Substitutions in an antibody Fv modelled against an OsmC family protein

The target was an OsmC family protein from the Terrabacteria group, possibly a single domain of it.

Target sequence, whose residues appear without a prefix: QRIDFKDIQIEAEVERNEAEANRIEKISMHFIVYADNLSQKKAEKALAISSKNCSMVQSVIGSIDIVESIEVIPLEDK

Starting Fv, with heavy (H:) and light (L:) chains each numbered sequentially: VH: EVQLQQSGPELEKPGASVKISCMASGYSFTFFYMNWVKQSNGKSLEWIGNIFVRRGTIRYNQKFKDKATLTVDKSSSTAYMQLKSLTSEDSAVYYCARPNGRVASSTTMDYWGQGTSVTVSS VL: DIVMTQSPATLSVTPGDRVSLSCRASQSIEDFLHWYQQKSHESPRLLIKYVSPYGIPSRFSGSGSGSDFTLSINSVEPEDVGVYYCQNAYDYPATFGSGTKLEIK

The structures described here were computed, and every effect on binding is a judgment drawn from how a predicted interface was rated, not a measurement.

The first mutant was H:F52W, in CDR-H2, where the phenylalanine lay against the target's strand residue H30. It underperformed the starting design in silico and was dropped. The tryptophan kept that packing, reached S69 and made hydrogen bonds to H30 and E71, and new bonds appeared farther away too. However, H:R55 came off I32 and H:T57 lost its hydrogen bond to E71. The larger ring probably won its contacts at the expense of its neighbours in the loop.

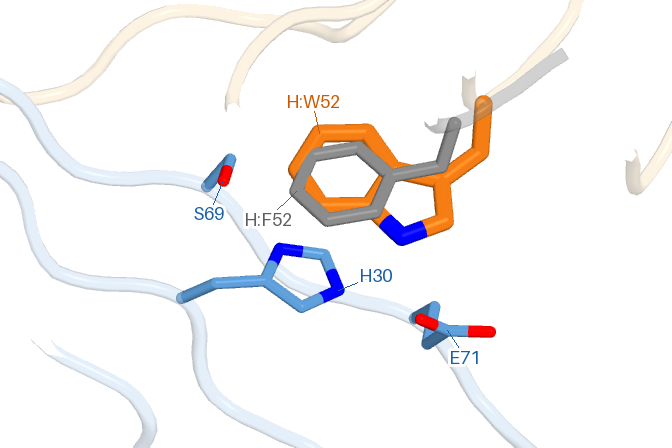
H:F52W beside target H30, S69 and E71, with the old side chain in gray, the new one in orange and target residues in blue. Each close-up shows one of several predicted models, with close polar atoms joined by dashes; only those that persist from model to model count as bonds in the text.

H:A104Y changed a CDR-H3 alanine whose only steady contact was a main-chain hydrogen bond to the strand residue E68. This mutant came out ahead in the prediction and became the parent. The tyrosine preserved the backbone pairing, lay across V67, E68 and S69, and hydrogen-bonded to S69. With the main chain already tied to the strand, a ring could presumably cover surface that a methyl group had left bare.

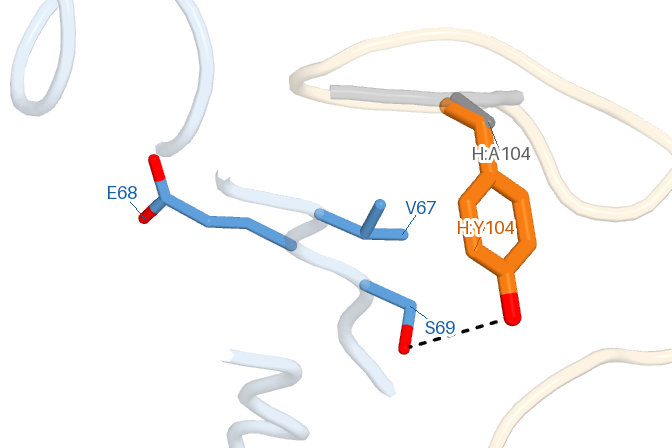
H:A104Y with target V67, E68 and S69.

In CDR-H1, H:F31W replaced a phenylalanine that spanned two target strands, touching E11, A12 and E13 on one and S28, M29 and H30 on the other. The substitution was predicted to be helpful, and the new parent carried it along with H:A104Y. Tryptophan covered the same patch and added a hydrogen bond to E13, while H:S28 found one to K26. A broad stretch of sheet seemed to suit the wider ring and its NH donor. H:Y104 lost its packing on E68 and its bond to S69, so these were apparently not essential.

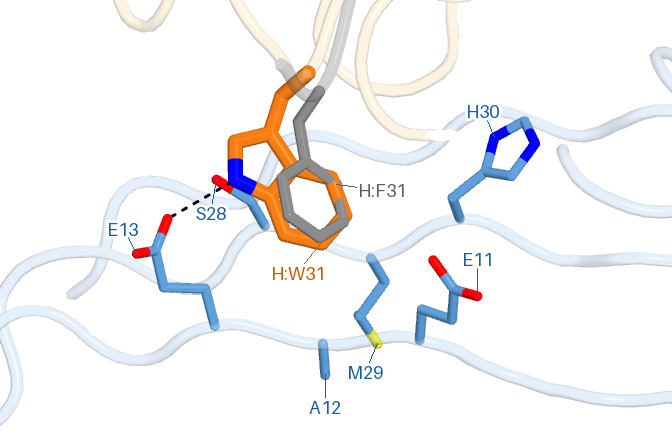
H:F31W with target E11, A12, E13, S28, M29 and H30.

L:Y90W enlarged a CDR-L3 tyrosine that only grazed the helix residue K41. The prediction was essentially unchanged, and the parent was kept. The tryptophan rested against K42, and H:Y104 regained its packing on E68. Contact with a flexible lysine at the margin of the site was probably worth little.

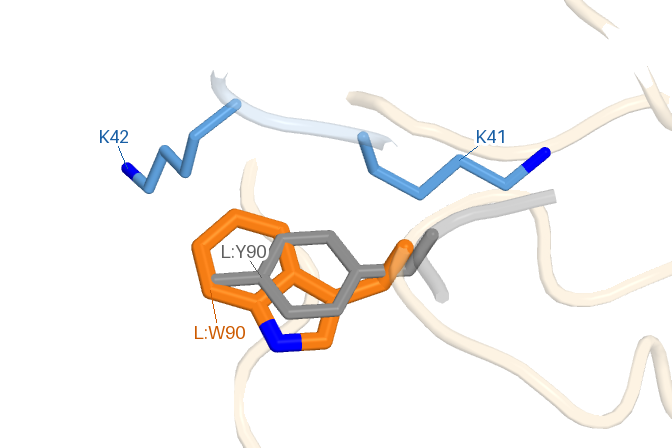
L:Y90W with target K41 and K42.

H:W31S took away the ring that covered E11 to E13 and S28 to H30 and bonded to E13. The mutant came out behind in the prediction, so the tryptophan stayed. Serine managed only a hydrogen bond to the target's S28. H:T30 and H:R54 took up E13, through a hydrogen bond and a salt bridge respectively, while the bond from H:S28 to K26 disappeared. These polar replacements did not make up the loss, which suggested that aromatic coverage of the sheet was the main contribution of this position.

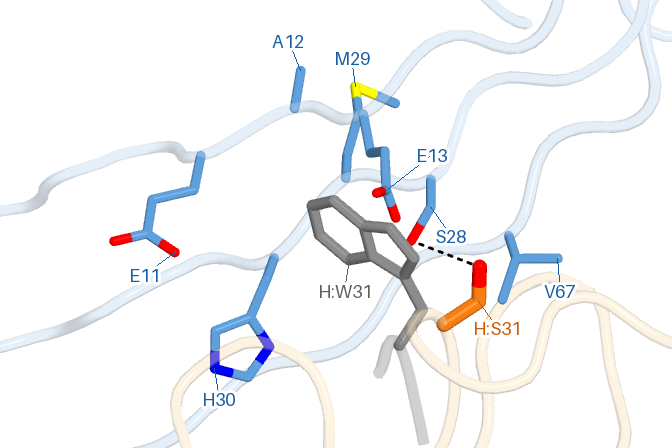
H:W31S with target E11, A12, E13, S28, M29, H30 and V67.

Also in CDR-H1, H:Y33Q altered a tyrosine that leaned on the target's H30 and hydrogen-bonded to the backbone of I70. It underperformed the parent by a wide margin in silico and was discarded. Glutamine held no lasting contact with the target, and the disturbance spread. H:R55 lost its packing on E11, H:R59 its bond to the V72 backbone, and H:R102 its main-chain pairing with E68, which H:G101 picked up instead. Glutamine can form hydrogen bonds too, but it likely lacked the reach and rigidity with which tyrosine held the loops in register on the strand.

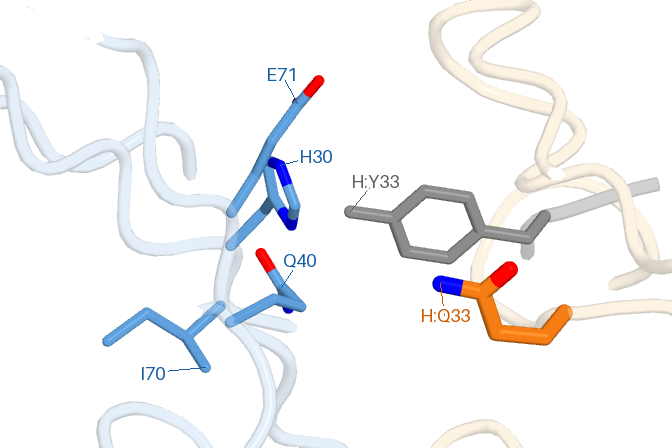
H:Y33Q with target H30, Q40, I70 and E71.

H:F32Y added a hydroxyl to the neighbouring ring, which sat against V67. This was predicted to be harmless but no help, and it was not taken forward. Tyrosine met V67 just as phenylalanine had, and a distant salt bridge formed between L:E30 and K42. The shared ring seemed to do the work, since the hydroxyl found no partner on the target.

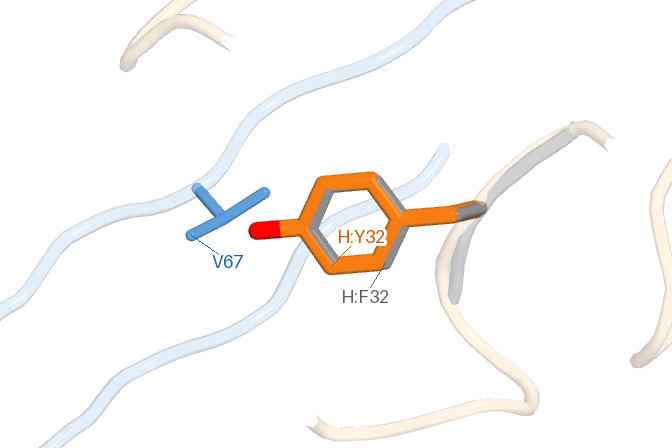
H:F32Y with target V67.

H:S105Q lengthened a CDR-H3 serine that hydrogen-bonded to K41 and E44 on the helix. Mutant and parent came out level in the prediction, and the serine was retained. Glutamine kept the bond to K41 but gave up the one to E44, while H:Y104 again settled onto E68. The E44 bond may have been dispensable because H:S106 also held that glutamate.

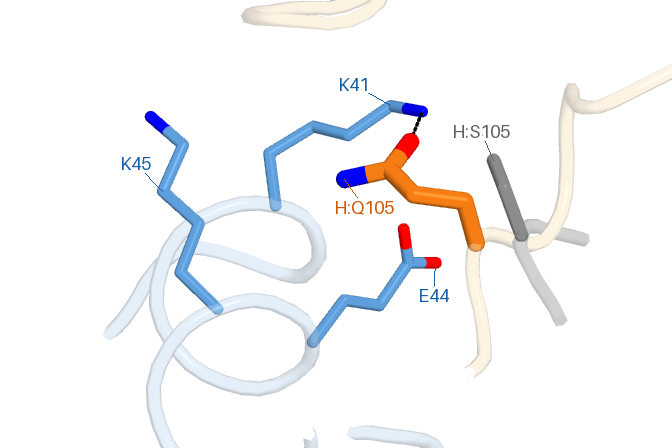
H:S105Q with target K41, E44 and K45.

H:R102V shortened a CDR-H3 residue that reached between helix and strand. The arginine packed against I61 and I66, hydrogen-bonded to S51, and engaged E68 through both a salt bridge and the main chain. The substitution was predicted to be harmful and was not kept. Valine touched only I61. H:Y104 also lost its V67 contact and its own backbone bond to E68, and H:Y33 slipped off H30. A short, branched side chain seemed unable to anchor the loop, although this mutant could not separate the loss of length from the loss of charge.

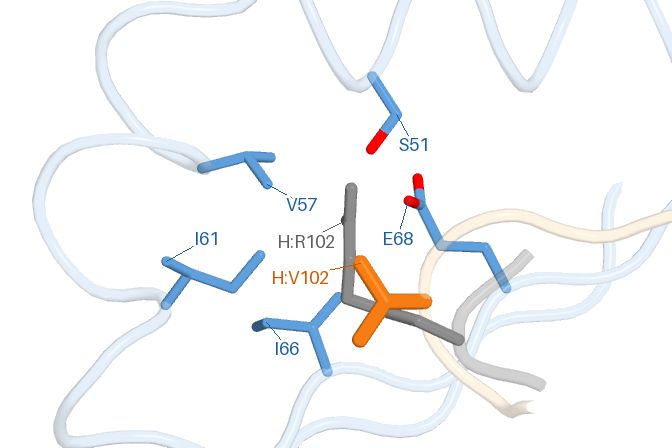
H:R102V with target S51, V57, I61, I66 and E68.

In CDR-L2, L:Y50F removed the hydroxyl from a tyrosine that had bonded to K41 in the starting model but hardly reached it in the parent. The mutant performed much like the parent in silico and was set aside. Phenylalanine packed against K41, and no other contacts shifted. The hydroxyl apparently had little to contribute by this stage.

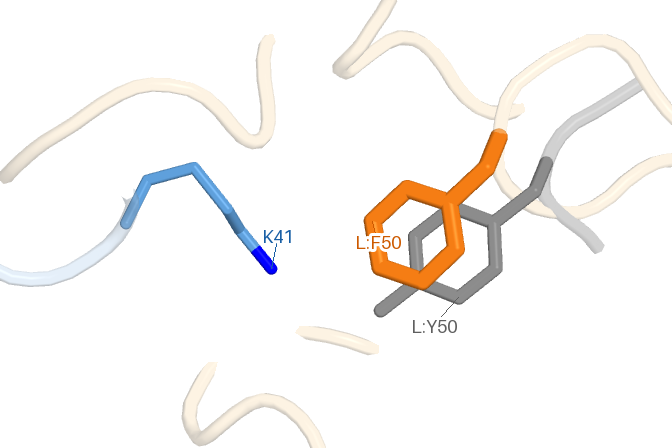
L:Y50F with target K41.

L:Y50M exchanged the same tyrosine, with its glancing approach to K41, for a flexible aliphatic side chain. The prediction again showed no real difference, and the parent stood. Methionine made no consistent contact with the target. Since neither gaining nor losing the K41 contact mattered, this position was probably peripheral.

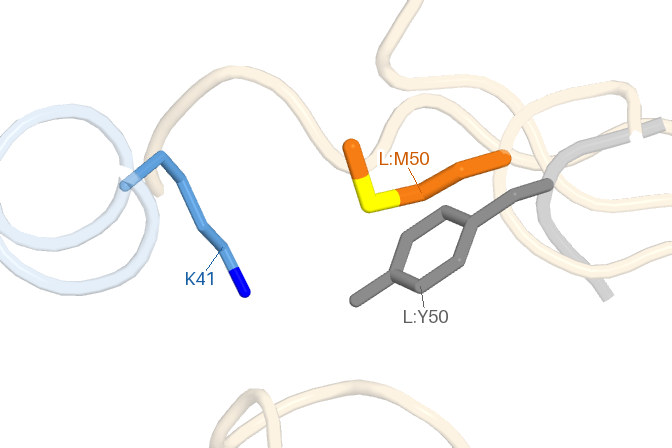
L:Y50M with target K41.

H:F52L put a smaller hydrophobic residue in place of the CDR-H2 ring that lay against the target's H30. It came out far behind in the prediction and was abandoned. Leucine still touched H30, but the residues around it rearranged. H:Y33 lost its packing on H30, H:R55 moved its packing from E11 to H30 as H:R54 settled on E11, and H:R59 let go of the V72 backbone. With tryptophan also unfavourable, the likeliest reading was that a flat ring of phenylalanine's size kept the surrounding side chains in place.

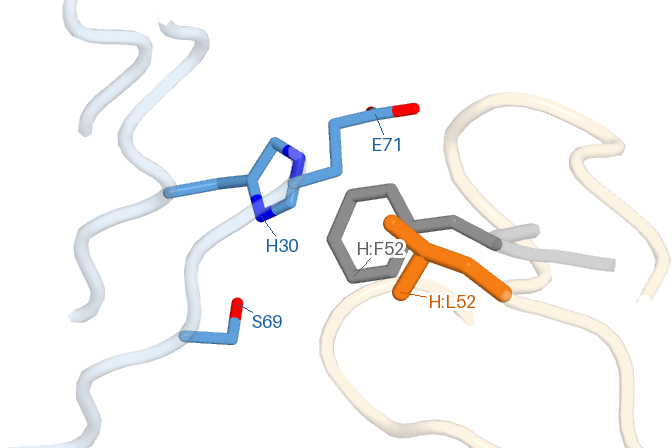
H:F52L with target H30, S69 and E71.

Farther along CDR-H2, H:R59L replaced the arginine that hydrogen-bonded to the backbone of V72. The substitution was predicted to be neutral and was not adopted. Leucine made no steady contact, and the rest of the interface held. The V72 bond thus seemed to count for little, and its loss was unlikely to explain the large setbacks with H:Y33Q and H:F52L.

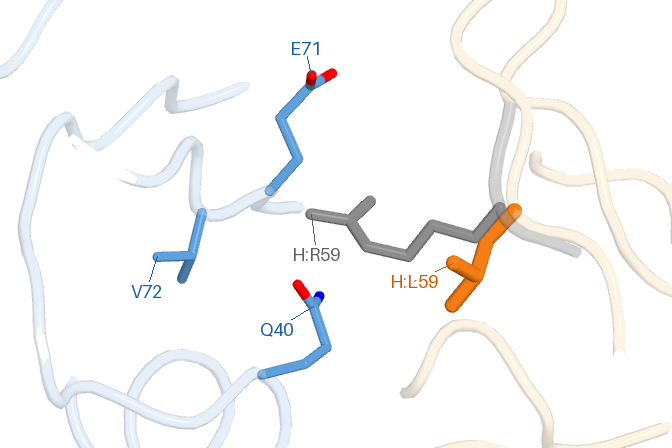
H:R59L with target Q40, E71 and V72.

H:S106E introduced an acid at a CDR-H3 serine that bonded to E44 through both its side chain and its backbone. In silico it neither outperformed nor underperformed the parent, which remained in place. Glutamate kept the backbone bond and packed against Q40, but brought its charge close to that of E44. The bonds from H:Y33 to I70 and from H:R59 to V72 were also lost. The contacts did not readily explain why this cost so little. The result did hint that H:Y33 mattered for more than its hydrogen bond.

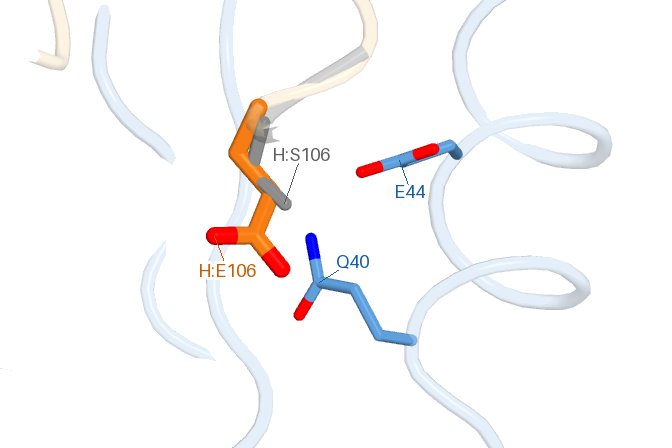
H:S106E with target Q40 and E44.

In CDR-L3, L:Y92D swapped a tyrosine resting on Q40 for a short acidic residue. This mutant outperformed the parent in silico and replaced it, joining L:Y92D to the two heavy-chain substitutions. The aspartate formed a salt bridge with K41. H:R59 left V72 to pack on Q40, and H:Y104 regained contact with E68. Pairing a charge with this lysine-rich end of the helix was probably more useful than laying a ring on a polar glutamine.

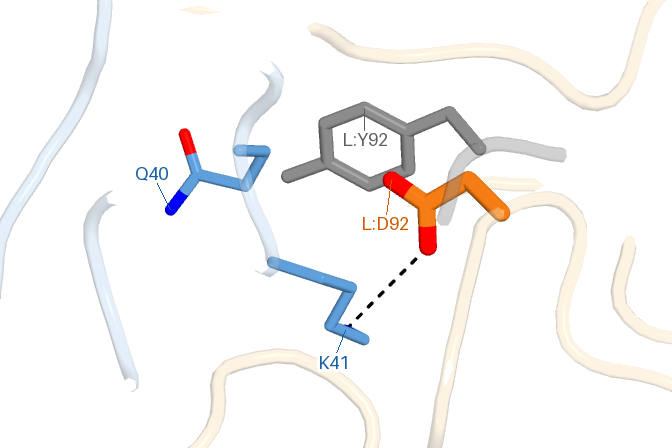
L:Y92D with target Q40 and K41.

On that parent, H:R102F replaced the arginine that packed on I61 and I66, bonded to S51 and paired with E68 by charge and backbone. The two came out about even in the prediction, so arginine stayed. Phenylalanine gave up the salt bridge and the S51 hydrogen bond, but packed against S51, V57, I61 and I66 and preserved the main-chain bond to E68. Set beside the valine result, this suggested that the position needed enough bulk to fill a largely hydrophobic recess, and that extra packing could stand in for the charge.

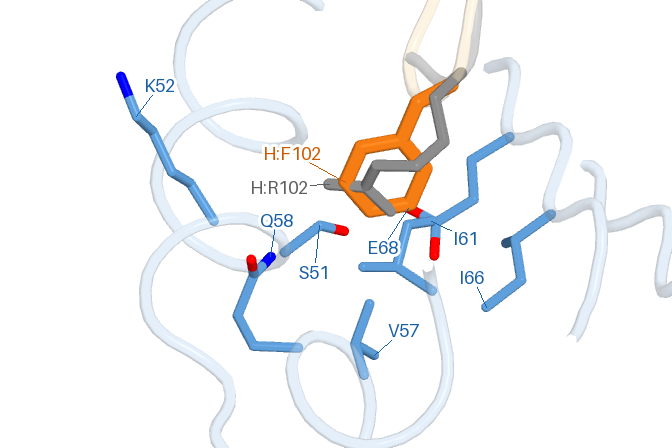
H:R102F with target S51, K52, V57, Q58, I61, I66 and E68.

The best design overall carried H:F31W, H:A104Y and L:Y92D. It came out far ahead of the starting Fv in the prediction, although confidence in its modelled interface was only moderate.

Its sequence was: VH: EVQLQQSGPELEKPGASVKISCMASGYSFTWFYMNWVKQSNGKSLEWIGNIFVRRGTIRYNQKFKDKATLTVDKSSSTAYMQLKSLTSEDSAVYYCARPNGRVYSSTTMDYWGQGTSVTVSS VL: DIVMTQSPATLSVTPGDRVSLSCRASQSIEDFLHWYQQKSHESPRLLIKYVSPYGIPSRFSGSGSGSDFTLSINSVEPEDVGVYYCQNAYDDPATFGSGTKLEIK

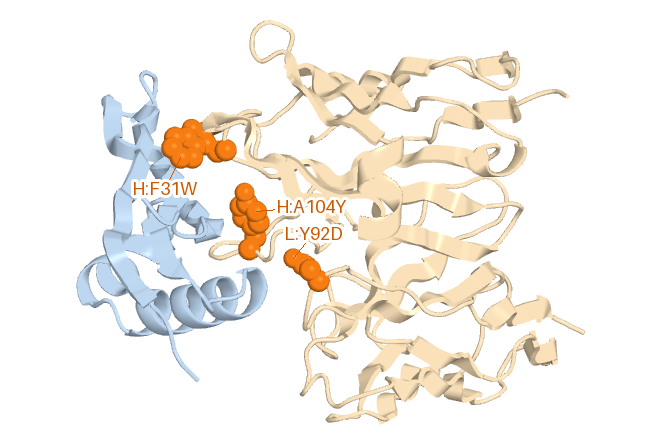
The whole final complex, with the target in pale blue, the binder in pale orange and the side chains that differ from the start as orange spheres.

For this target, the predictions favoured aromatic heavy-chain side chains laid over the strands. That meant tryptophan at H:31 across E11 to E13 and S28 to H30, tyrosine at H:33 beside H30 and I70, phenylalanine at H:52 against H30, and tyrosine at H:104 along V67 to S69. They also favoured a large residue at H:102, arginine or phenylalanine, reaching I61 and I66 while the CDR-H3 backbone paired with E68. On the helix, the preferred addition was an acid at L:92 facing K41. H:R54, H:R55 and H:T57 met the acidic E11 and E71, and H:V103 packed on L47 and A48, but these were never varied, so their importance remained untested.

The substitutions tried at H:32, H:59, H:105, H:106, L:50 and L:90 made little predicted difference. The changes to avoid were shrinking H:31 to serine or H:102 to valine, removing the ring at H:33, and making H:52 either larger or aliphatic. Extra contacts alone were a poor guide, and the predictions favoured side chains that fitted their own patch while leaving the core contacts around H30 and E68 largely intact.